Designing a minibinder against a Halobacillus DUF1878 family protein

Target sequence: MEREDSYKDLHFQVHLLLNVKEMKHYPFTQMVIKHGLTEAEYLETIRLFEELEHTYEQDQEDGLIDHSPLLIHFAGMLCYKMPVEATIMAMYEENIHPSLTDRLLKLIRI

Starting minibinder: DDDDEERREKRRVTIENVRIILRVMYLRLLNRGGGDGSVDDIKREGRRFMREALPDEDEDEADEMADEILEEEMEKIERRRR

A model of the two together, with the target as the first chain:
Amino acid sequence: MEREDSYKDLHFQVHLLLNVKEMKHYPFTQMVIKHGLTEAEYLETIRLFEELEHTYEQDQEDGLIDHSPLLIHFAGMLCYKMPVEATIMAMYEENIHPSLTDRLLKLIRI
Amino acid sequence: DDDDEERREKRRVTIENVRIILRVMYLRLLNRGGGDGSVDDIKREGRRFMREALPDEDEDEADEMADEILEEEMEKIERRRR
């Protein structure tokens, strides 16, 4: 009973923080919190972007110009809680892997 | 109630994500010269994505949703190409 109230208070306190003016600069972080990602799901998402960034850099060194496989891979592996386009936009706006996310956004919008 | 709302939201997000995947796969197929490797392969992949994302849903319904999404995206793309 007290433990249940403690979780309820924590949830309220987190939502107060989400409404602070500075959080508008962290749209990806806001999505993670609002969609209720677990730590494991968050880390998997971060790792996915890191792997894609590495692949993107390698593809550019190899002169590859068709990056649609990156988008297909990302969309197929992304946690189901996260909408693909909104997640990429939020990462771009938070300046997380901005070159990769800019490319992926352009692919979505063709 | 809350559980139904969460399930509905998961379904909505999944549909949007699968739509993006299938649209990109179809555009890539067309870009390769419109060969026959093949809408059936894309259909199979869409069904796989939907089943994996919605494991608690009926598989026949998931397959039908994936097929409908693909048909919608192909129609939109073909309309724009005319």
């Amino acid at each position: 009973m007290e433990r249940e109230d403690s979780y309820k208070d924590l949830h309220f306190q987190v939502h107060l923080l989400l409404n602070v003016k500075e959080m508008k600069h962290y749209p990806f972080t806001q999505m993670v919190i609002k969609h209720g990602l677990t730590e494991a799901e968050y880390l998997e998402t971060i790792r996915l972007f890191e792997e894609l960034e590495h692949t993107y850099e390698q593809d550019q060194e190899d002169g590859l110009i068709d990056h649609s496989p990156l988008l297909i891979h990302f969309a197929g592996m992304l946690c189901y809680k996260m909408p693909v386009e909104a997640t990429i936009m939020a990462m771009y706006e938070e300046n997380i892997h901005p070159s990769l996310t800019d490319r992926l956004l352009k692919l979505i919008r063709i | 109630d809350d559980d139904d709302e969460e399930r509905r939201e998961k379904r909505r997000v999944t549909i949007e994500n699968v739509r993006i995947i299938l649209r990109v796969m179809y555009l890539r197929l067309l870009n390769r010269g419109g060969g026959d490797g093949s809408v059936d392969d894309i259909k199979r992949e869409g069904r796989r994505f939907m089943r994996e994302a919605l494991p608690d849903e009926d598989e026949d319904e998931a397959d039908e949703m994936a097929d409908e999404i693909l048909e919608e995206e192909m129609e939109k793309i073909e309309r724009r190409r005319r």

The target is a DUF1878 family protein from Halobacillus, and the binder is a helical protein of 82 residues. The site consists mainly of the target's helix and loop residues from D66 to E85, together with L107, I108 and I110 at its C-terminus. All structures and binding outcomes here are computed predictions, not measurements.

Each variant is made from the running best and compared with it. At first this is the starting design, which cannot be placed on the target with confidence.

1. Problem: Binder A53, in helix 2, has no reliable contacts to begin with. Does A53R sacrifice predicted binding strength? Solution: No, predicted strength improves, and the variant becomes the running best. R53 hydrogen-bonds to the backbone of target A75, G76 and L78, where a helix gives way to a loop. Helix ends often expose carbonyl oxygens, so a long, positively charged donor probably finds an anchor here that alanine cannot.

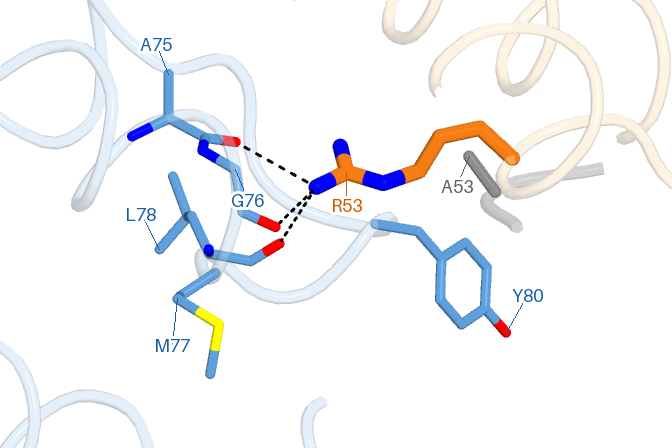
A53R with target A75, G76, L78 and Y80, showing the old side chain in gray, the new one in orange and target residues in blue. The close-ups each come from a single predicted structure, whose polar contacts are dashed; the description keeps to bonds found in a majority of the models.

2. Problem: Binder R28, in helix 1, forms a salt bridge with target D66 and rests on P69, while binder R80, in helix 3, grazes target I110. State how R28Y with R80A alters the predicted interaction. Solution: It is greatly diminished, and the pair is dropped. The binder no longer docks reliably. Losing the salt bridge may contribute, but this variant cannot separate the substitutions.

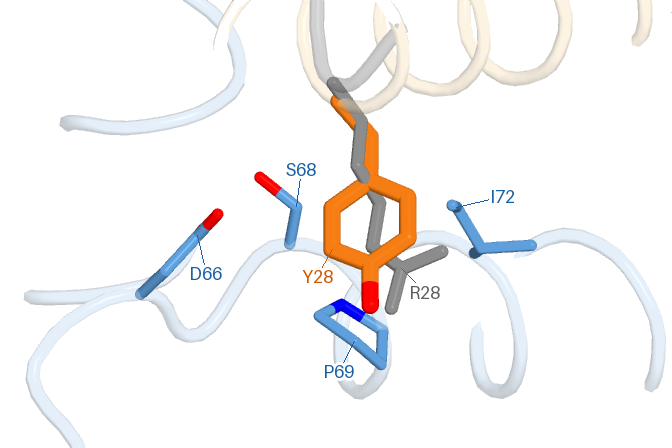
R28Y with target D66, S68, P69 and I72.

3. Problem: Binder R28 and R32, a turn apart in helix 1, both form salt bridges with target D66. Does R28I with R32G render the binder less effective in the prediction? Solution: Yes, far less effective, so the running best stands. No dependable placement emerges. Target D66 loses both positive partners, and glycine can loosen a helix; either effect could matter.

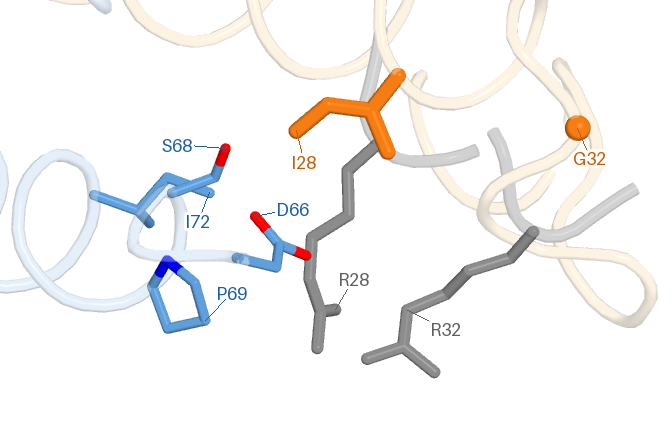
R28I and R32G with target D66, S68, P69 and I72.

4. Problem: Binder R53 hydrogen-bonds to the backbone of target A75, G76 and L78. Is R53V a neutral change for predicted binding? Solution: No, it is highly detrimental, and R53 stays. The binder's position is uncertain with valine, as it is with alanine. Neither short side chain can donate a hydrogen bond, which suggests that this position needs arginine's reach and polar tip.

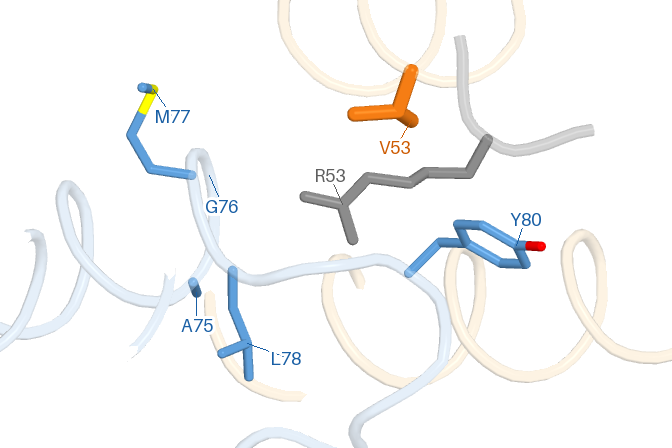
R53V with target A75, G76, L78 and Y80.

5. Problem: Binder R28 pairs with target D66 and lies against P69. How does R28Y alone change predicted affinity? Solution: It probably lowers it, and arginine is retained. Y28 lies against target D66, S68 and P69, but these contacts apparently do not make up for the salt bridge. The loss is milder than in variant 2, implying that R80A adds to the damage there.

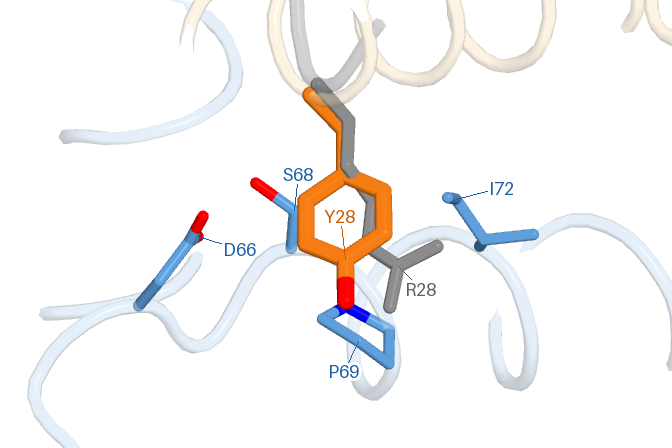
R28Y beside target D66, S68, P69 and I72.

6. Problem: In helix 1, binder V13 touches target P83, and binder R23 hydrogen-bonds to the backbone of target I110. Does V13M with R23E sacrifice predicted binding strength? Solution: Yes, a great deal, and neither is kept. The complex has no reliable arrangement. Glutamate cannot replace arginine as a donor and may be repelled by the target's C-terminus, while methionine may fit poorly against P83. Their shares of the loss are unknown.

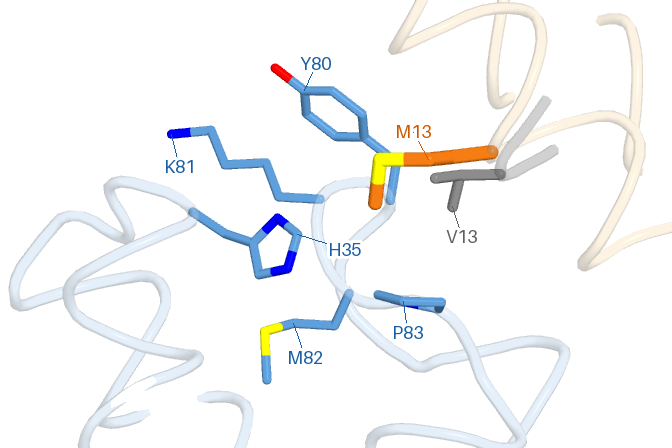
V13M with target H35, K81, M82 and P83.

7. Problem: Binder N17, in helix 1, hydrogen-bonds to the backbone of target M82 and V84 and nestles against P83 and V84. Binder R28 pairs with target D66. State how N17L with R28Q alters the modelled interaction. Solution: It is sharply diminished, and the running best is unchanged. Docking becomes uncertain. Leucine is close to asparagine in size but lacks its amide, so lost backbone bonds are a plausible cause, although the charge at position 28 disappears too.

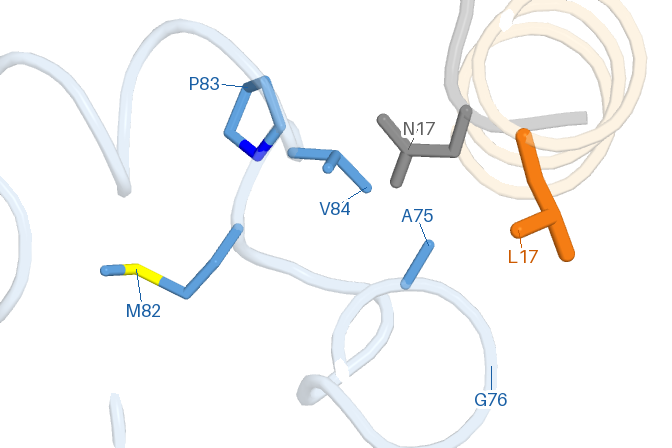
N17L with target A75, M82, P83 and V84.

8. Problem: Binder K10, early in helix 1, leans on target Y80. Does K10R render the binder less effective in the prediction? Solution: No, far more effective, and this becomes the running best. R10 also leans on target Y80, which binder R53 now touches as well. Arginine's flat, charged end may suit the aromatic ring better than lysine's amine, though the small change in contacts only partly explains so large a gain.

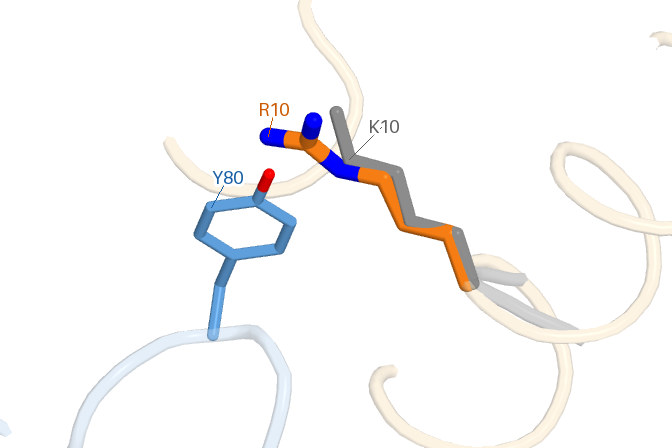
K10R with target Y80.

9. Problem: With R10 in place, binder R28 still meets target D66 and P69. Is R28Y now neutral for predicted binding? Solution: No, it is detrimental and is set aside. Y28 again touches target D66, S68 and P69 without a salt bridge. The substitution at the other end of helix 1 seems to leave this local trade unfavorable.

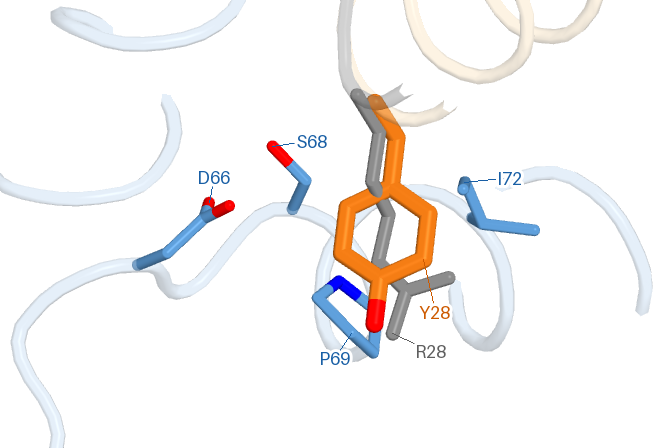
R28Y near target D66, S68, P69 and I72.

10. Problem: In helix 1, binder V13 sits against target P83, and binder L27 only brushes target I110. How does V13I with L27R change predicted affinity? Solution: It probably raises it, and both substitutions enter the running best. I13 reaches target K81 as well as P83. R27 lies against target I110 and hydrogen-bonds to the backbone of L107. The extra nonpolar bulk, the new donor or both could account for the gain.

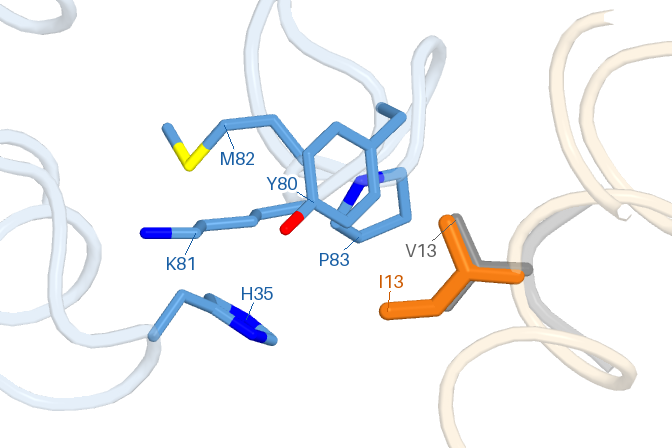
V13I with target H35, K81, M82 and P83.

11. Problem: Binder N17 hydrogen-bonds to the backbone of target M82 and V84. Does N17Y sacrifice predicted binding strength? Solution: Yes, severely, so N17 remains. The binder cannot be placed with confidence, and this time position 17 alone is responsible. Asparagine's compact amide can both donate to and accept from a backbone, whereas tyrosine is probably too large and holds its polar group too far out.

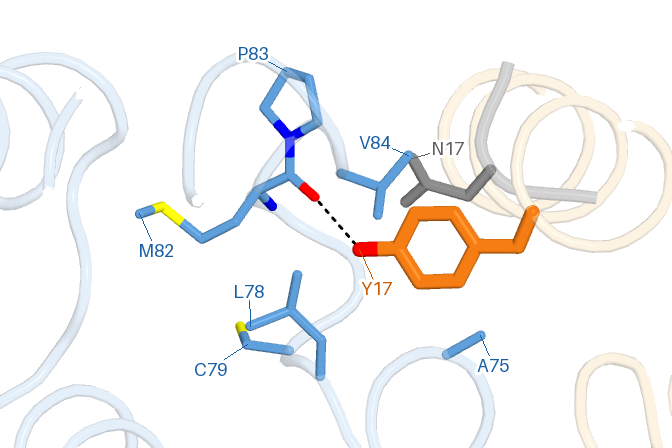
N17Y with target L78, M82, P83 and V84.

12. Problem: Midway along helix 1, binder I21 touches target A75, and binder V24 touches target S68, L71 and I72. State how I21F with V24T alters the predicted interaction. Solution: It is enhanced, and both are carried into the running best. F21 spreads across target I72, A75 and G76, while T24 keeps valine's partners. Binder I20 gains contact with target L71, and binder R27 loses its hydrogen bond to target L107. The small A75 and G76 plausibly leave room for a ring, but neither substitution is tested alone.

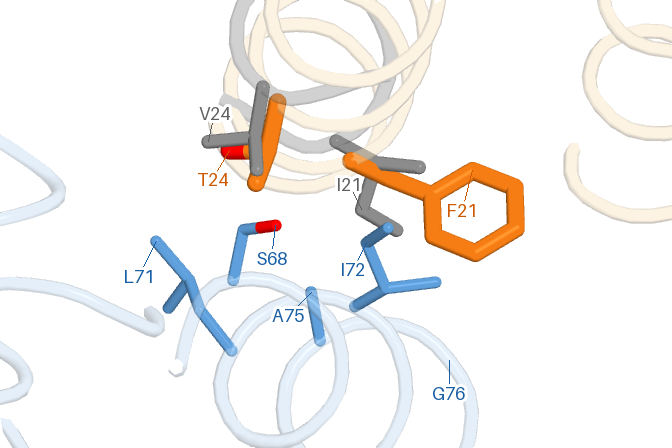
I21F and V24T with target S68, L71, I72, A75 and G76.

13. Problem: With F21 and T24 in place, binder R28 keeps its salt bridge to target D66 and its contact with P69. Does R28Y render this binder less effective in the prediction? Solution: No, about equally effective, and the running best keeps R28. Y28 now reaches target I72 besides D66, S68 and P69, and binder R27 regains its bond to the backbone of target L107. These additions may offset the lost salt bridge, so the cost of a substitution appears to depend on its neighbors.

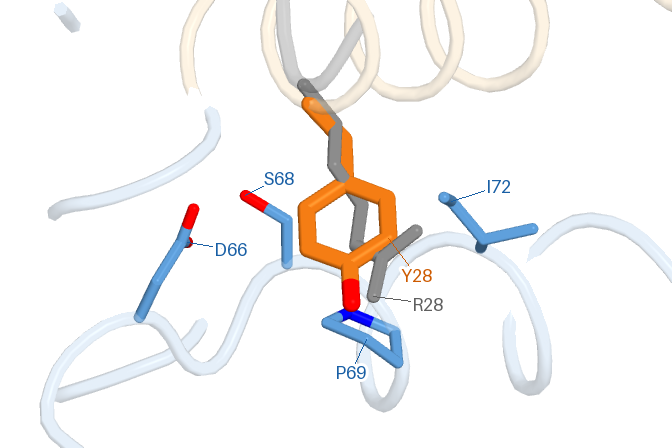
R28Y alongside target D66, S68, P69 and I72.

14. Problem: In helix 1, binder E16 skims target P83, and binder N17 bonds to the backbone of target M82 and V84. Is E16W with N17V neutral for predicted binding? Solution: No, it is strongly detrimental, and both are discarded. No trustworthy complex results. Valine's side chain cannot form asparagine's hydrogen bonds, which fits the other losses at position 17, though the bulky tryptophan may also interfere.

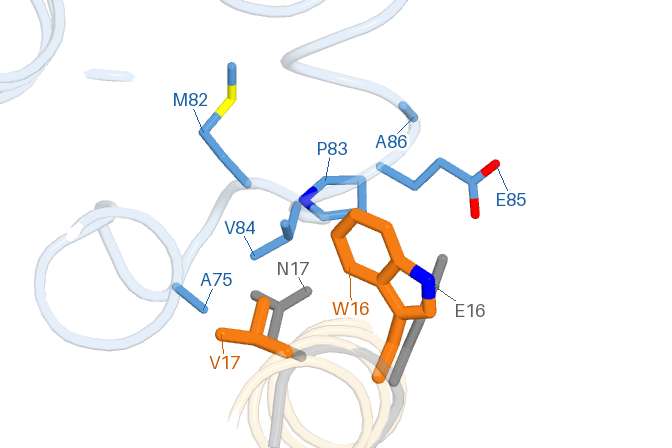
E16W and N17V, overlaid on the earlier design's pose, with target M82, P83, V84 and E85.

15. Problem: Binder N17 holds the backbone of target M82 and V84, and binder T24 sits against target S68, L71 and I72. How does N17M with T24V change predicted affinity? Solution: It probably lowers it greatly, and the running best stands. The binder's placement is again unreliable. Since earlier designs dock with V24, the likelier cause is methionine, which is flexible but has no amide to offer the backbone.

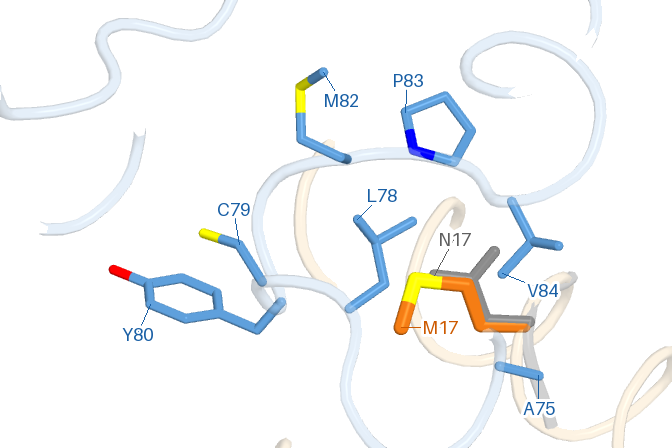
N17M, overlaid on the earlier design's pose, with target L78, M82, P83 and V84.

16. Problem: Binder R28 forms a salt bridge with target D66 and rests on P69. Does R28M sacrifice predicted binding strength? Solution: No, predicted strength is roughly preserved, though the variant does not replace the running best. M28 gives up target D66 and lies along S68, P69 and I72. As in variant 13, nonpolar contact extending to I72 seems able to stand in for the charge pair.

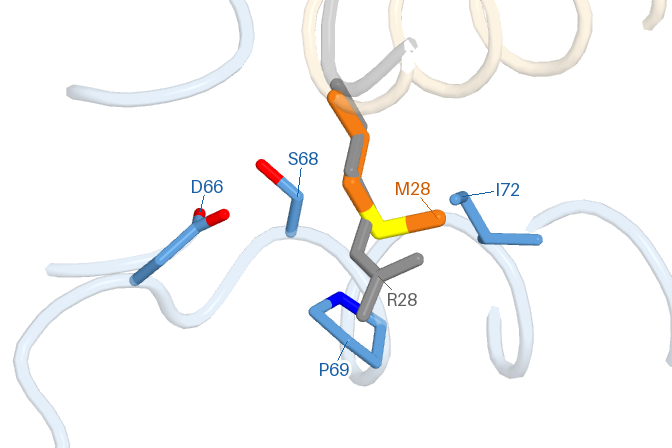
R28M with target D66, S68, P69 and I72.

17. Problem: Binder N17 bonds to the backbone of target M82 and V84, and binder R28 pairs with target D66. State how N17D with R28K alters the predicted interaction. Solution: It is diminished, and neither is adopted. D17 still touches target P83 and V84 and bonds to the V84 backbone, but loses the bond to M82, probably because aspartate's side chain cannot donate. K28 touches target S68 and P69 yet forms no salt bridge despite its charge. Either loss could explain the result.

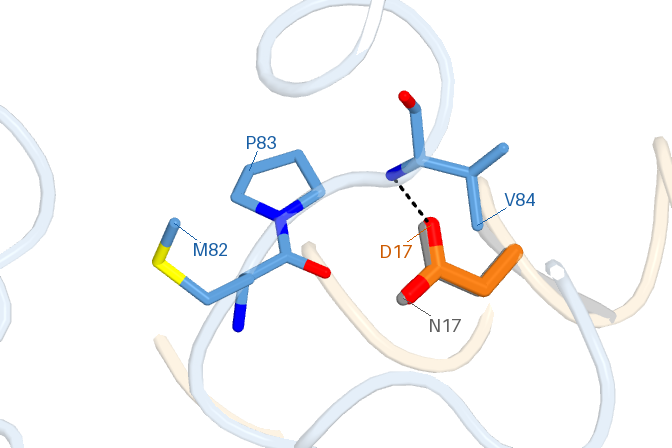
N17D with target M82, P83 and V84.

The overall best is variant 12, which carries K10R, V13I, I21F, V24T, L27R and A53R. It is predicted to bind far better than the starting design, with a confidently modelled interface.

Final sequence: DDDDEERRERRRITIENVRIFLRTMYRRLLNRGGGDGSVDDIKREGRRFMRERLPDEDEDEADEMADEILEEEMEKIERRRR

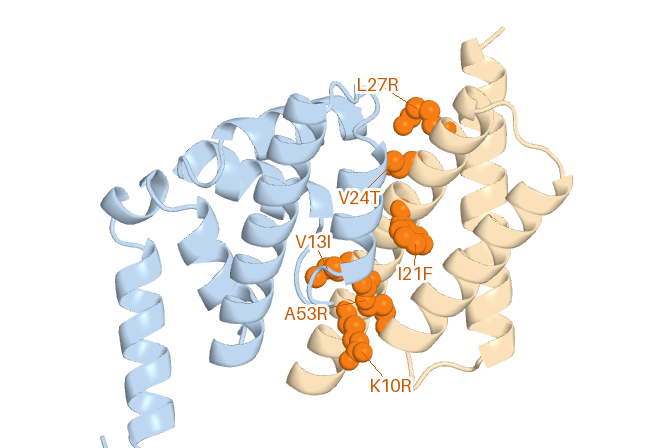
The whole final complex, with the target in pale blue, the binder in pale orange and side chains that differ from the start as orange spheres.

The predictions favor a binder that lays helix 1 along the site and hydrogen-bonds to the target's backbone. Binder position 17 calls for asparagine, whose small amide meets target M82 and V84; every variant replacing it fares worse, though only tyrosine is tested alone. Position 53, in helix 2, favors arginine, which in the final design bonds to the backbone of target G76 and L78. Arginine is also preferred to lysine at position 10, against target Y80.

Along helix 1, the favored design is largely nonpolar where it meets the target: I13 on target K81 and P83, I20 on target L71, V84 and I108, F21 on target I72, A75 and G76, and M25 on target I72. The small T24 fits against target S68, L71 and I72, and R27 bonds to the backbone of target I110. Support for I13 with R27, and for F21 with T24, comes only in pairs. Position 28 favors arginine opposite target D66, although tyrosine or methionine does about as well once F21 and T24 are present.

The predictions argue against short nonpolar side chains at binder position 53, and against bulky, nonpolar or acidic ones at 17. They also disfavor R28I with R32G, which removes both salt bridges to target D66, as well as the pairs V13M with R23E and R28Y with R80A.